User: The target is a PEP-CTERM protein-sorting domain-containing protein from Armatimonadota.

Target sequence: MIGGDSVKTLRIAALAVVGGAIASANATWYFSEAAFVAAIAPGYYLETFAGWTYGSPLNGSQLTWSAPGANGYGWDASAAGGLWSNPDALSTNSAFDPVTITMTGNAATAFGARLANSDINGALINGTVTLDIAGIGLQSMATGGGEQFIGWVGGGAITSATMSADDPGVNSWVNIDNVYTGVVPEPATMLALGLGSAVVALRRRVRK

Starting minibinder: MSEIEKLIEEIENPKDYSKDEFAKLVSAFQRVTRGYLEEHPEGYEIEQAYRNNKNPDDEESKAILQAMKDFLKEIKEEE

This is the structural model for those sequences.
């Protein structure tokens, strides 16, 4: 009676407990892009601003820009002094000016971006960046001359997010890349992912 | 003397600016005017003009300096 039933059989109670724990995930901030992406449902929208160069397509005369969108998500960017293109990134015309992203598509409960400080030429510099999620709160990080990720995953719809760059000694422009919009996964999706991983692990043991 | 007045005085005593010196002057303008741009959005046009031509020739440089001076005098009257 070794015909694989006790070795190949997964205890349903153990899988149900794992699925239940996954379904109770809390709203929180993320500072790792990989962890943020792992915490949101497949089918999110990622905007990378691919192909943008300094001052093109945005050269400060545009107060707004509508993202192409994907998977039903979309948003508009705005800045009071105008928007600016850095290489493969969204920025502003005026130093210190924040960018506000306003949701226009499907309701999103997750928002995240790579943020950096840039100088007048679009080169990355040291400074501080902030992500402010309307109605929730804000997080700030020192960038150390590179990109830093800040994201929020919550239970409620996000209407807008505001991103900014600051420095006490030099002019700083926010540099925004890899903008994510999406939602928390449904509990059934989390359970399916857990079951798939267990099946893969079991198959490896059986093969030995 | 306010930071606005200091910058007006510097611009009123013109010299031949190097490109680096001119960039620093534009940067000082941006920091001094930061709190006034919502009510005086024409200041954003000065920033845009420089960024779209970050190596302005002498005529363009004089036009940018004159625009900066005019803007600074306008907001100084509100102090």
């Amino acid at each position: 009676m070794i015909g694989g039933d006790s070795v190949k059989t997964l205890r349903i109670a153990a899988l149900a407990v794992v699925g239940g724990a996954i379904a109770s995930a809390n709203a929180t901030w993320y500072f790792s892009e990989a962890a943020f992406v792992a915490a949101i449902a497949p089918g999110y929208y990622l905007e990378t601003f691919a192909g943008w160069t300094y001052g093109s397509p945005l050269n400060g005369s545009q107060l707004t820009w509508s993202a192409p969108g994907a998977n039903g998500y979309g948003w508009d960017a705005s800045a009071a002094g105008g928007l600016w293109s850095n290489p493969d990134a969204l920025s502003t015309n005026s130093a210190f000016d924040p960018v506000t992203i306003t949701m226009t598509g499907n309701a999103a409960t997750a928002f995240g971006a790579r943020l950096a400080n840039s100088d007048i030429n679009g080169a990355l510099i040291n400074g501080t960046v902030t992500l402010d999620i309307a109605g929730i709160g804000l997080q700030s990080m020192a960038t150390g001359g590179g990109e830093q990720f800040i994201g929020w995953v919550g239970g409620g719809a996000i209407t807008s997010a505001t991103m900014s760059a600051d420095d006490p000694g030099v002019n700083s422009w926010v540099n925004i890349d890899n903008v994510y919009t999406g939602v928390v996964p449904e509990p059934a999706t989390m359970l399916a992912l857990g079951l798939g991983s267990a099946v893969v692990a079991l198959r490896r043991r059986v093969r030995k | 003397m306010s930071e606005i007045e200091k910058l007006i005085e510097e611009i009123e005593n013109p010299k031949d600016y190097s490109k680096d010196e001119f960039a620093k002057l534009v940067s000082a303008f941006q920091r001094v005017t930061r709190g006034y741009l919502e009510e005086h959005p024409e200041g954003y046009e000065i920033e845009q003009a420089y960024r779209n031509n970050k190596n302005p020739d002498d005529e363009e440089s004089k036009a940018i300096l004159q625009a900066m001076k005019d803007f600074l005098k306008e907001i100084k009257e509100e102090e």

All structures and binding changes here are computed, not measured.

Would Y50E make the binder better?

Model: Probably not; it looks worse. The binder's Y50, on helix 3, rests against the target's I120, while the glutamate variant cannot be placed reliably. A charged group likely suits that hydrophobic neighbor poorly.

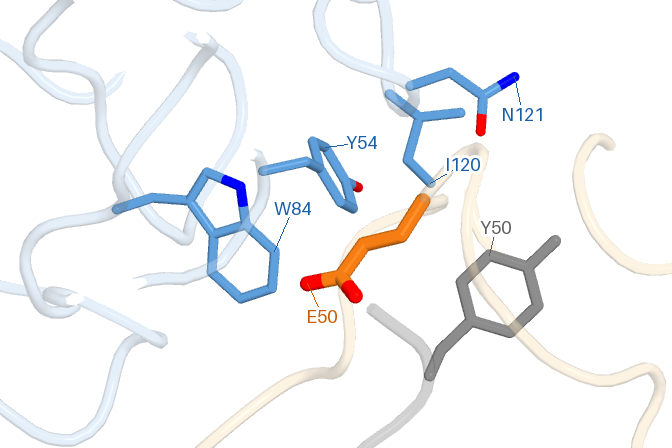
Y50E overlaid on the earlier pose near target I120, with the old side chain gray, the new one orange and target residues blue. Only one of the repeated predictions is pictured each time, with dashes for its possible hydrogen bonds; the text follows the consensus of the predictions, so the two can differ.

User: What is the expected binding outcome of Q48N?

Model: Probably much improved binding, and this becomes the reference. On helix 3, Q48 hydrogen-bonds to the target's N59 backbone and touches G60 and S61. Asparagine keeps the N59 and G60 contacts and trades S61 for packing and a hydrogen bond with N93. The shorter amide seems to fit between these loops better. Binder K54 also gains a hydrogen bond to target Y54.

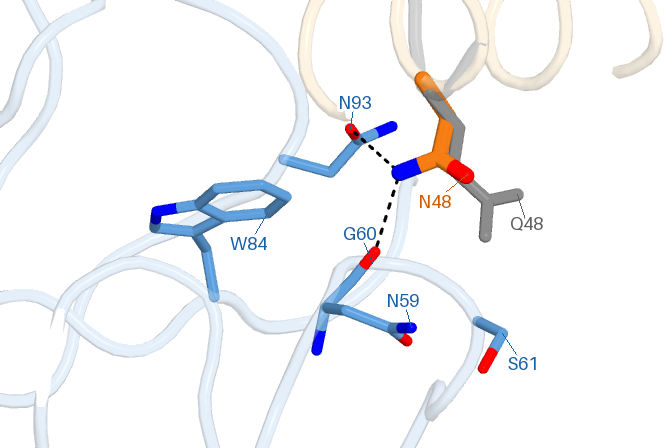
Q48N with target N59, G60, S61 and N93.

User: Say what Y44R does to the interaction with the target.

Model: It is predicted to loosen it greatly. Y44, on helix 3, lies against the target's A80, G81 and S94, and its backbone hydrogen-bonds to N93. Arginine leaves the binding position uncertain, perhaps because these small residues favor a flat ring.

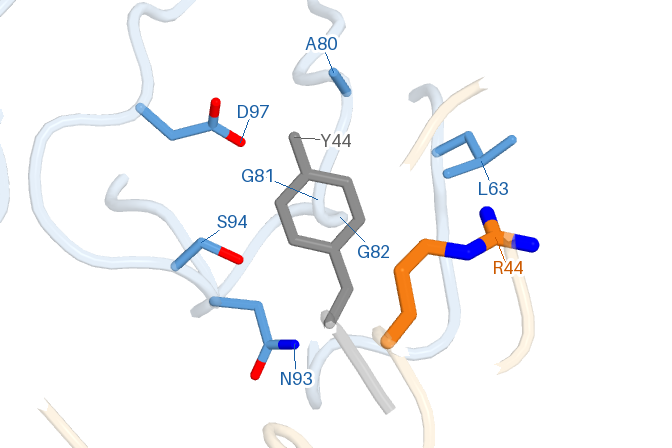
Y44R with target A80, G81, N93 and S94.

User: Would R31Y make the binder better?

Model: Probably, yes, so it joins Q48N in the reference. R31, on helix 2, hydrogen-bonds to the target backbone at P168 and V170. Tyrosine instead packs against F96, G169, V170 and N171, hydrogen-bonds to the G169 backbone, and bonds to N171 through its own backbone. This broader fit apparently outweighs losing binder R34's salt bridge to target D166.

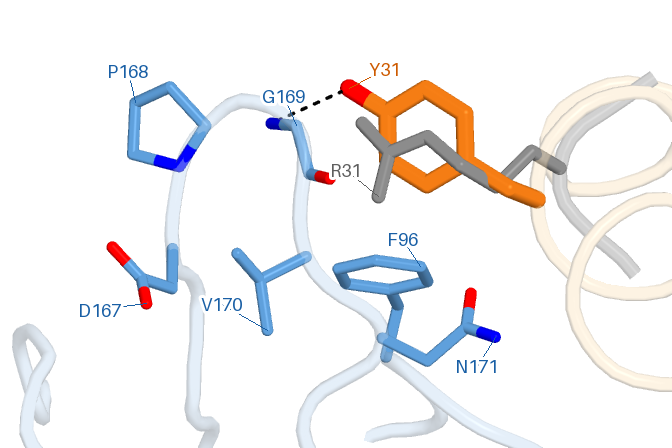
R31Y with target F96 and P168 through N171.

User: What is the expected binding outcome of N48G?

Model: Probably much diminished binding. Glycine removes the side chain that links the target's N59 and N93, and no dependable complex emerges. Its flexibility may also destabilize the helix.

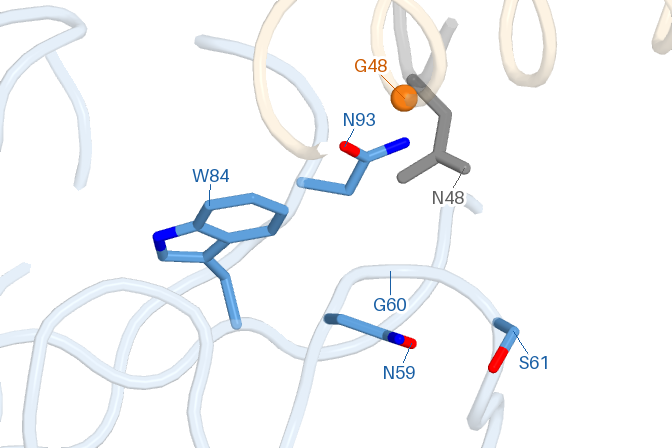
N48G with target N59, G60 and N93.

User: Say what E47Q does to the interaction.

Model: It is expected to loosen it sharply. At this helix 3 position, both residues touch and hydrogen-bond to the target's S94, although binder Y44 loses its backbone bond to N93. The negative charge may matter, but the contacts don't explain so large a drop.

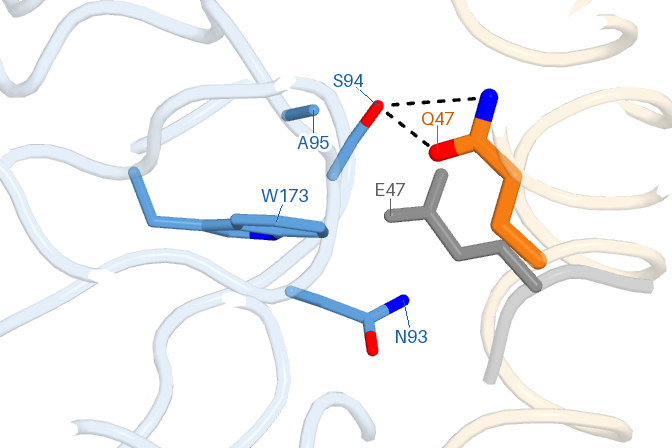
E47Q with target N93 and S94.

User: Would R51L make the binder better?

Model: Probably not; it looks far worse. From helix 3, R51 packs against the target's W84, I120 and W173, and hydrogen-bonds to Y54 and the backbones of T92, N93 and I120. Leucine yields no trustworthy arrangement, presumably because it lacks both the reach and the hydrogen-bond donors.

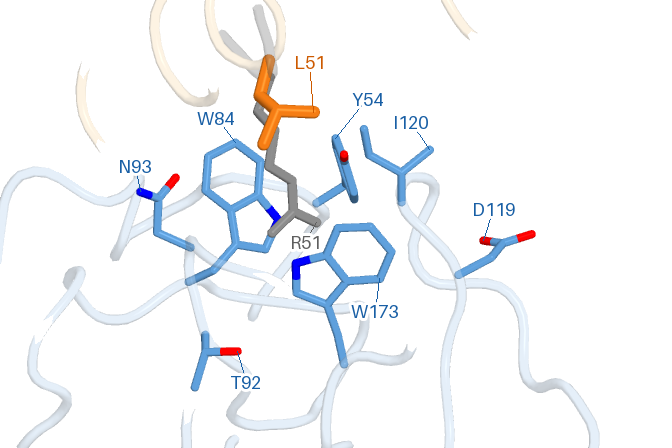
R51L overlaid on the earlier pose, with target Y54, W84, T92, N93, I120 and W173.

User: What is the expected binding outcome of N52Q?

Model: Probably much weaker binding. Glutamine keeps this helix 3 residue's hydrogen bond to the target's N59 backbone but loses its packing against W84. On helix 2, S27 and Y31 each lose a bond to target N171, and Y31 leaves V170. The extra length may shift the whole binder.

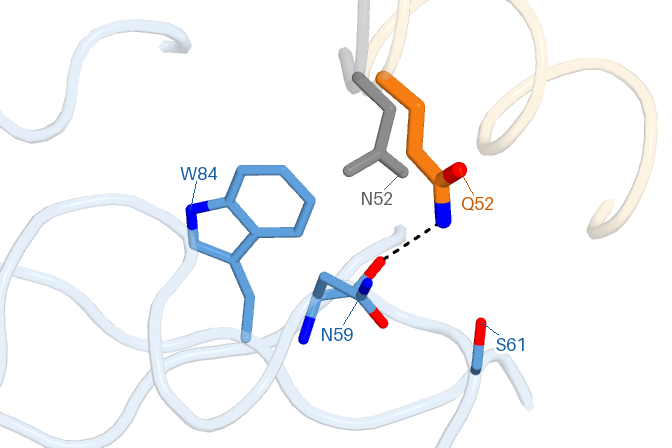
N52Q with target N59 and W84.

User: Say what Y44D does to the interaction.

Model: It is predicted to weaken it severely. The ring covering the target's A80, G81 and S94 is gone, and the binder has no clear placement. With both charges faring badly, the loss of the ring is the likely common cause.

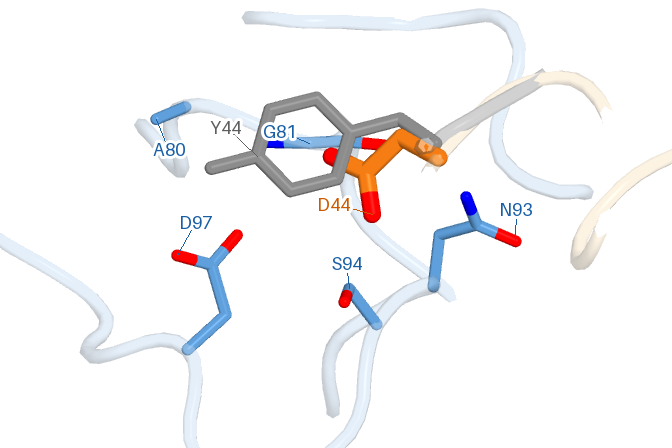
Y44D overlaid on the earlier pose, with target A80, G81, N93 and S94.

User: Would Y50K make the binder better?

Model: Probably not; it looks much worse. As with glutamate, the complex becomes uncertain. The target's I120 seems to prefer tyrosine's broad face to a flexible side chain of either charge.

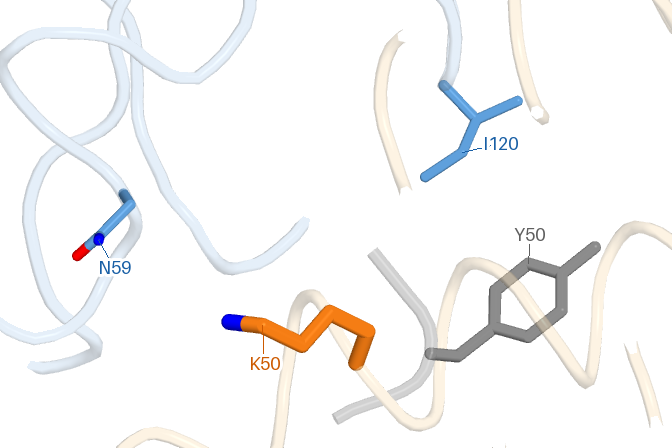
Y50K with target N59 and I120.

User: What is the expected binding outcome of Y31N?

Model: Probably greatly diminished binding, with no convincing docked structure. Asparagine can hydrogen-bond, but is likely too small to span the target's F96 and the G169 to N171 loop as tyrosine does.

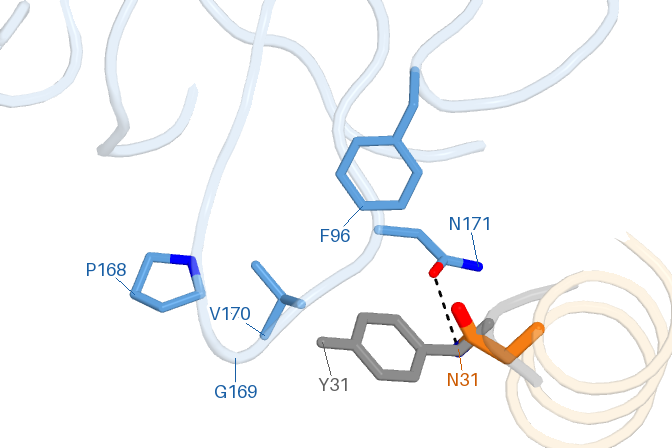
Y31N with target F96 and G169 through N171.

User: Say what Y31L does to the interaction.

Model: It is expected to loosen it considerably. Leucine still touches the target's F96 and N171, but loses G169, V170 and tyrosine's hydrogen bonds. Binder S27 also loses a bond to N171, and R34 regains its salt bridge to target D166. Hydrophobic packing alone appears insufficient.

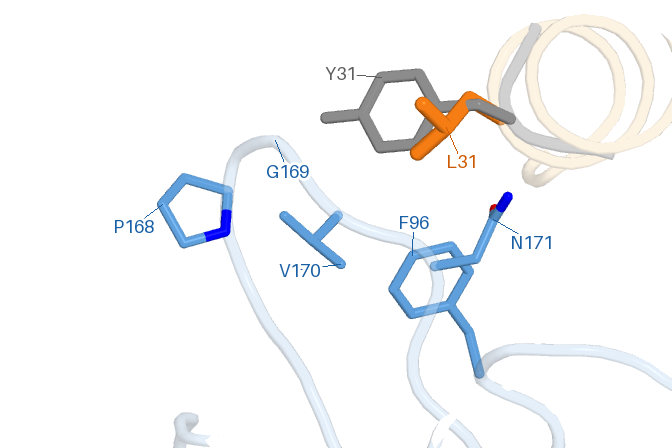
Y31L with target F96 and G169 through N171.

User: Would E47M make the binder better?

Model: Probably not; it looks far worse. Methionine is a poor hydrogen-bond partner for the target's S94, and the binder's position is unresolved. Since glutamine also fares badly, the carboxylate itself may be what counts.

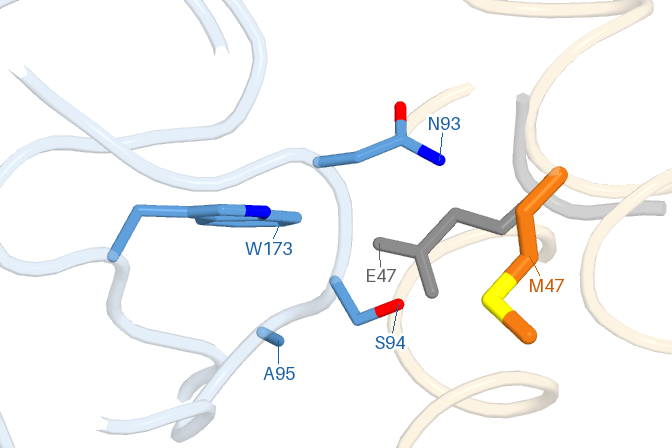
E47M with target N93 and S94.

User: What is the expected binding outcome of Y31H?

Model: Probably much reduced binding. Histidine only grazes the target's N171, giving up tyrosine's contacts with F96, G169 and V170. A smaller aromatic ring seems unable to replace tyrosine's breadth and outlying hydroxyl.

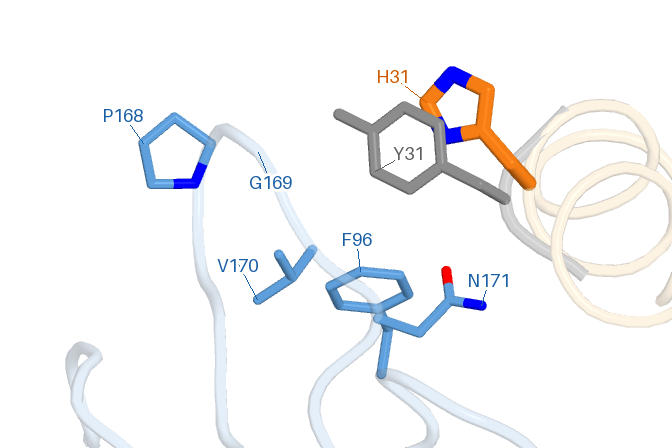
Y31H with target F96 and G169 through N171.

User: Say what K54L does to the interaction.

Model: It is predicted to tighten it, making this the new reference. The binder's K54, in a loop, hydrogen-bonds to the target's Y54 and N121 and leans on that tyrosine. Leucine gives up the bonds but packs against both Y54 and I120. Covering this hydrophobic patch is plausibly worth more than a flexible lysine's polar contacts.

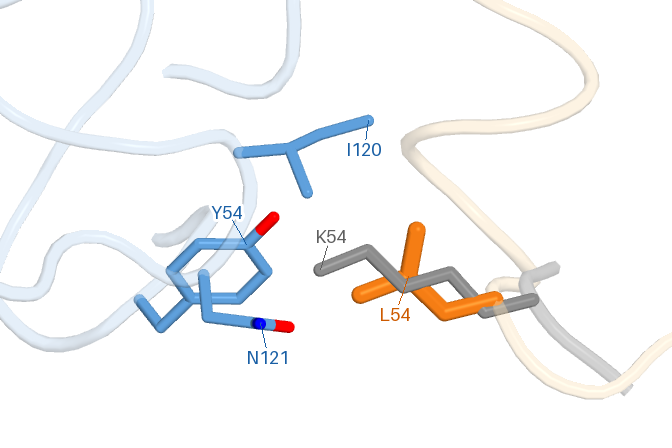
K54L with target Y54, I120 and N121.

User: Which design is best overall?

Model: The one carrying Q48N, R31Y and K54L, which is predicted to bind far better than the start, with a confidently modelled interface.

Final sequence: MSEIEKLIEEIENPKDYSKDEFAKLVSAFQYVTRGYLEEHPEGYEIENAYRNNLNPDDEESKAILQAMKDFLKEIKEEE

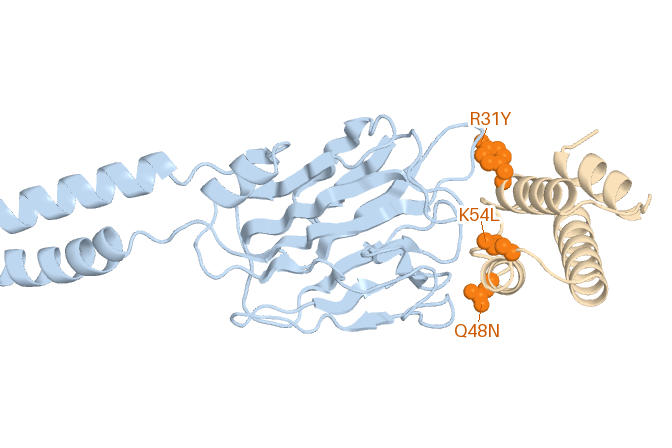
The final complex, with the target pale blue, the binder pale orange and the side chains that differ from the start as orange spheres.

User: What does this target want from a binder?

Model: The predictions favor a helix 3 built around R51, which reaches the target's W84, I120 and W173 and bonds to nearby backbone. Beside it, they favor short amides: N48 linking target N59 and N93, and N52 meeting N59 and W84. Binder E47 suits the target's S94, and Y44 covers A80 and G81. Around target I120, they favor nonpolar surface from binder Y50 and L54.

On helix 2, tyrosine is the preferred residue at 31, spanning the target's F96 and the G169 to N171 loop. Binder S27 and Q30 also bond to N171 and R34 touches F96, though these positions are untested.

The predictions argue against charges at 44 or 50, smaller residues at 31, glycine at 48 and leucine at 51. Even conservative swaps, such as neutralizing E47 or lengthening N52, are expected to cost a great deal of binding.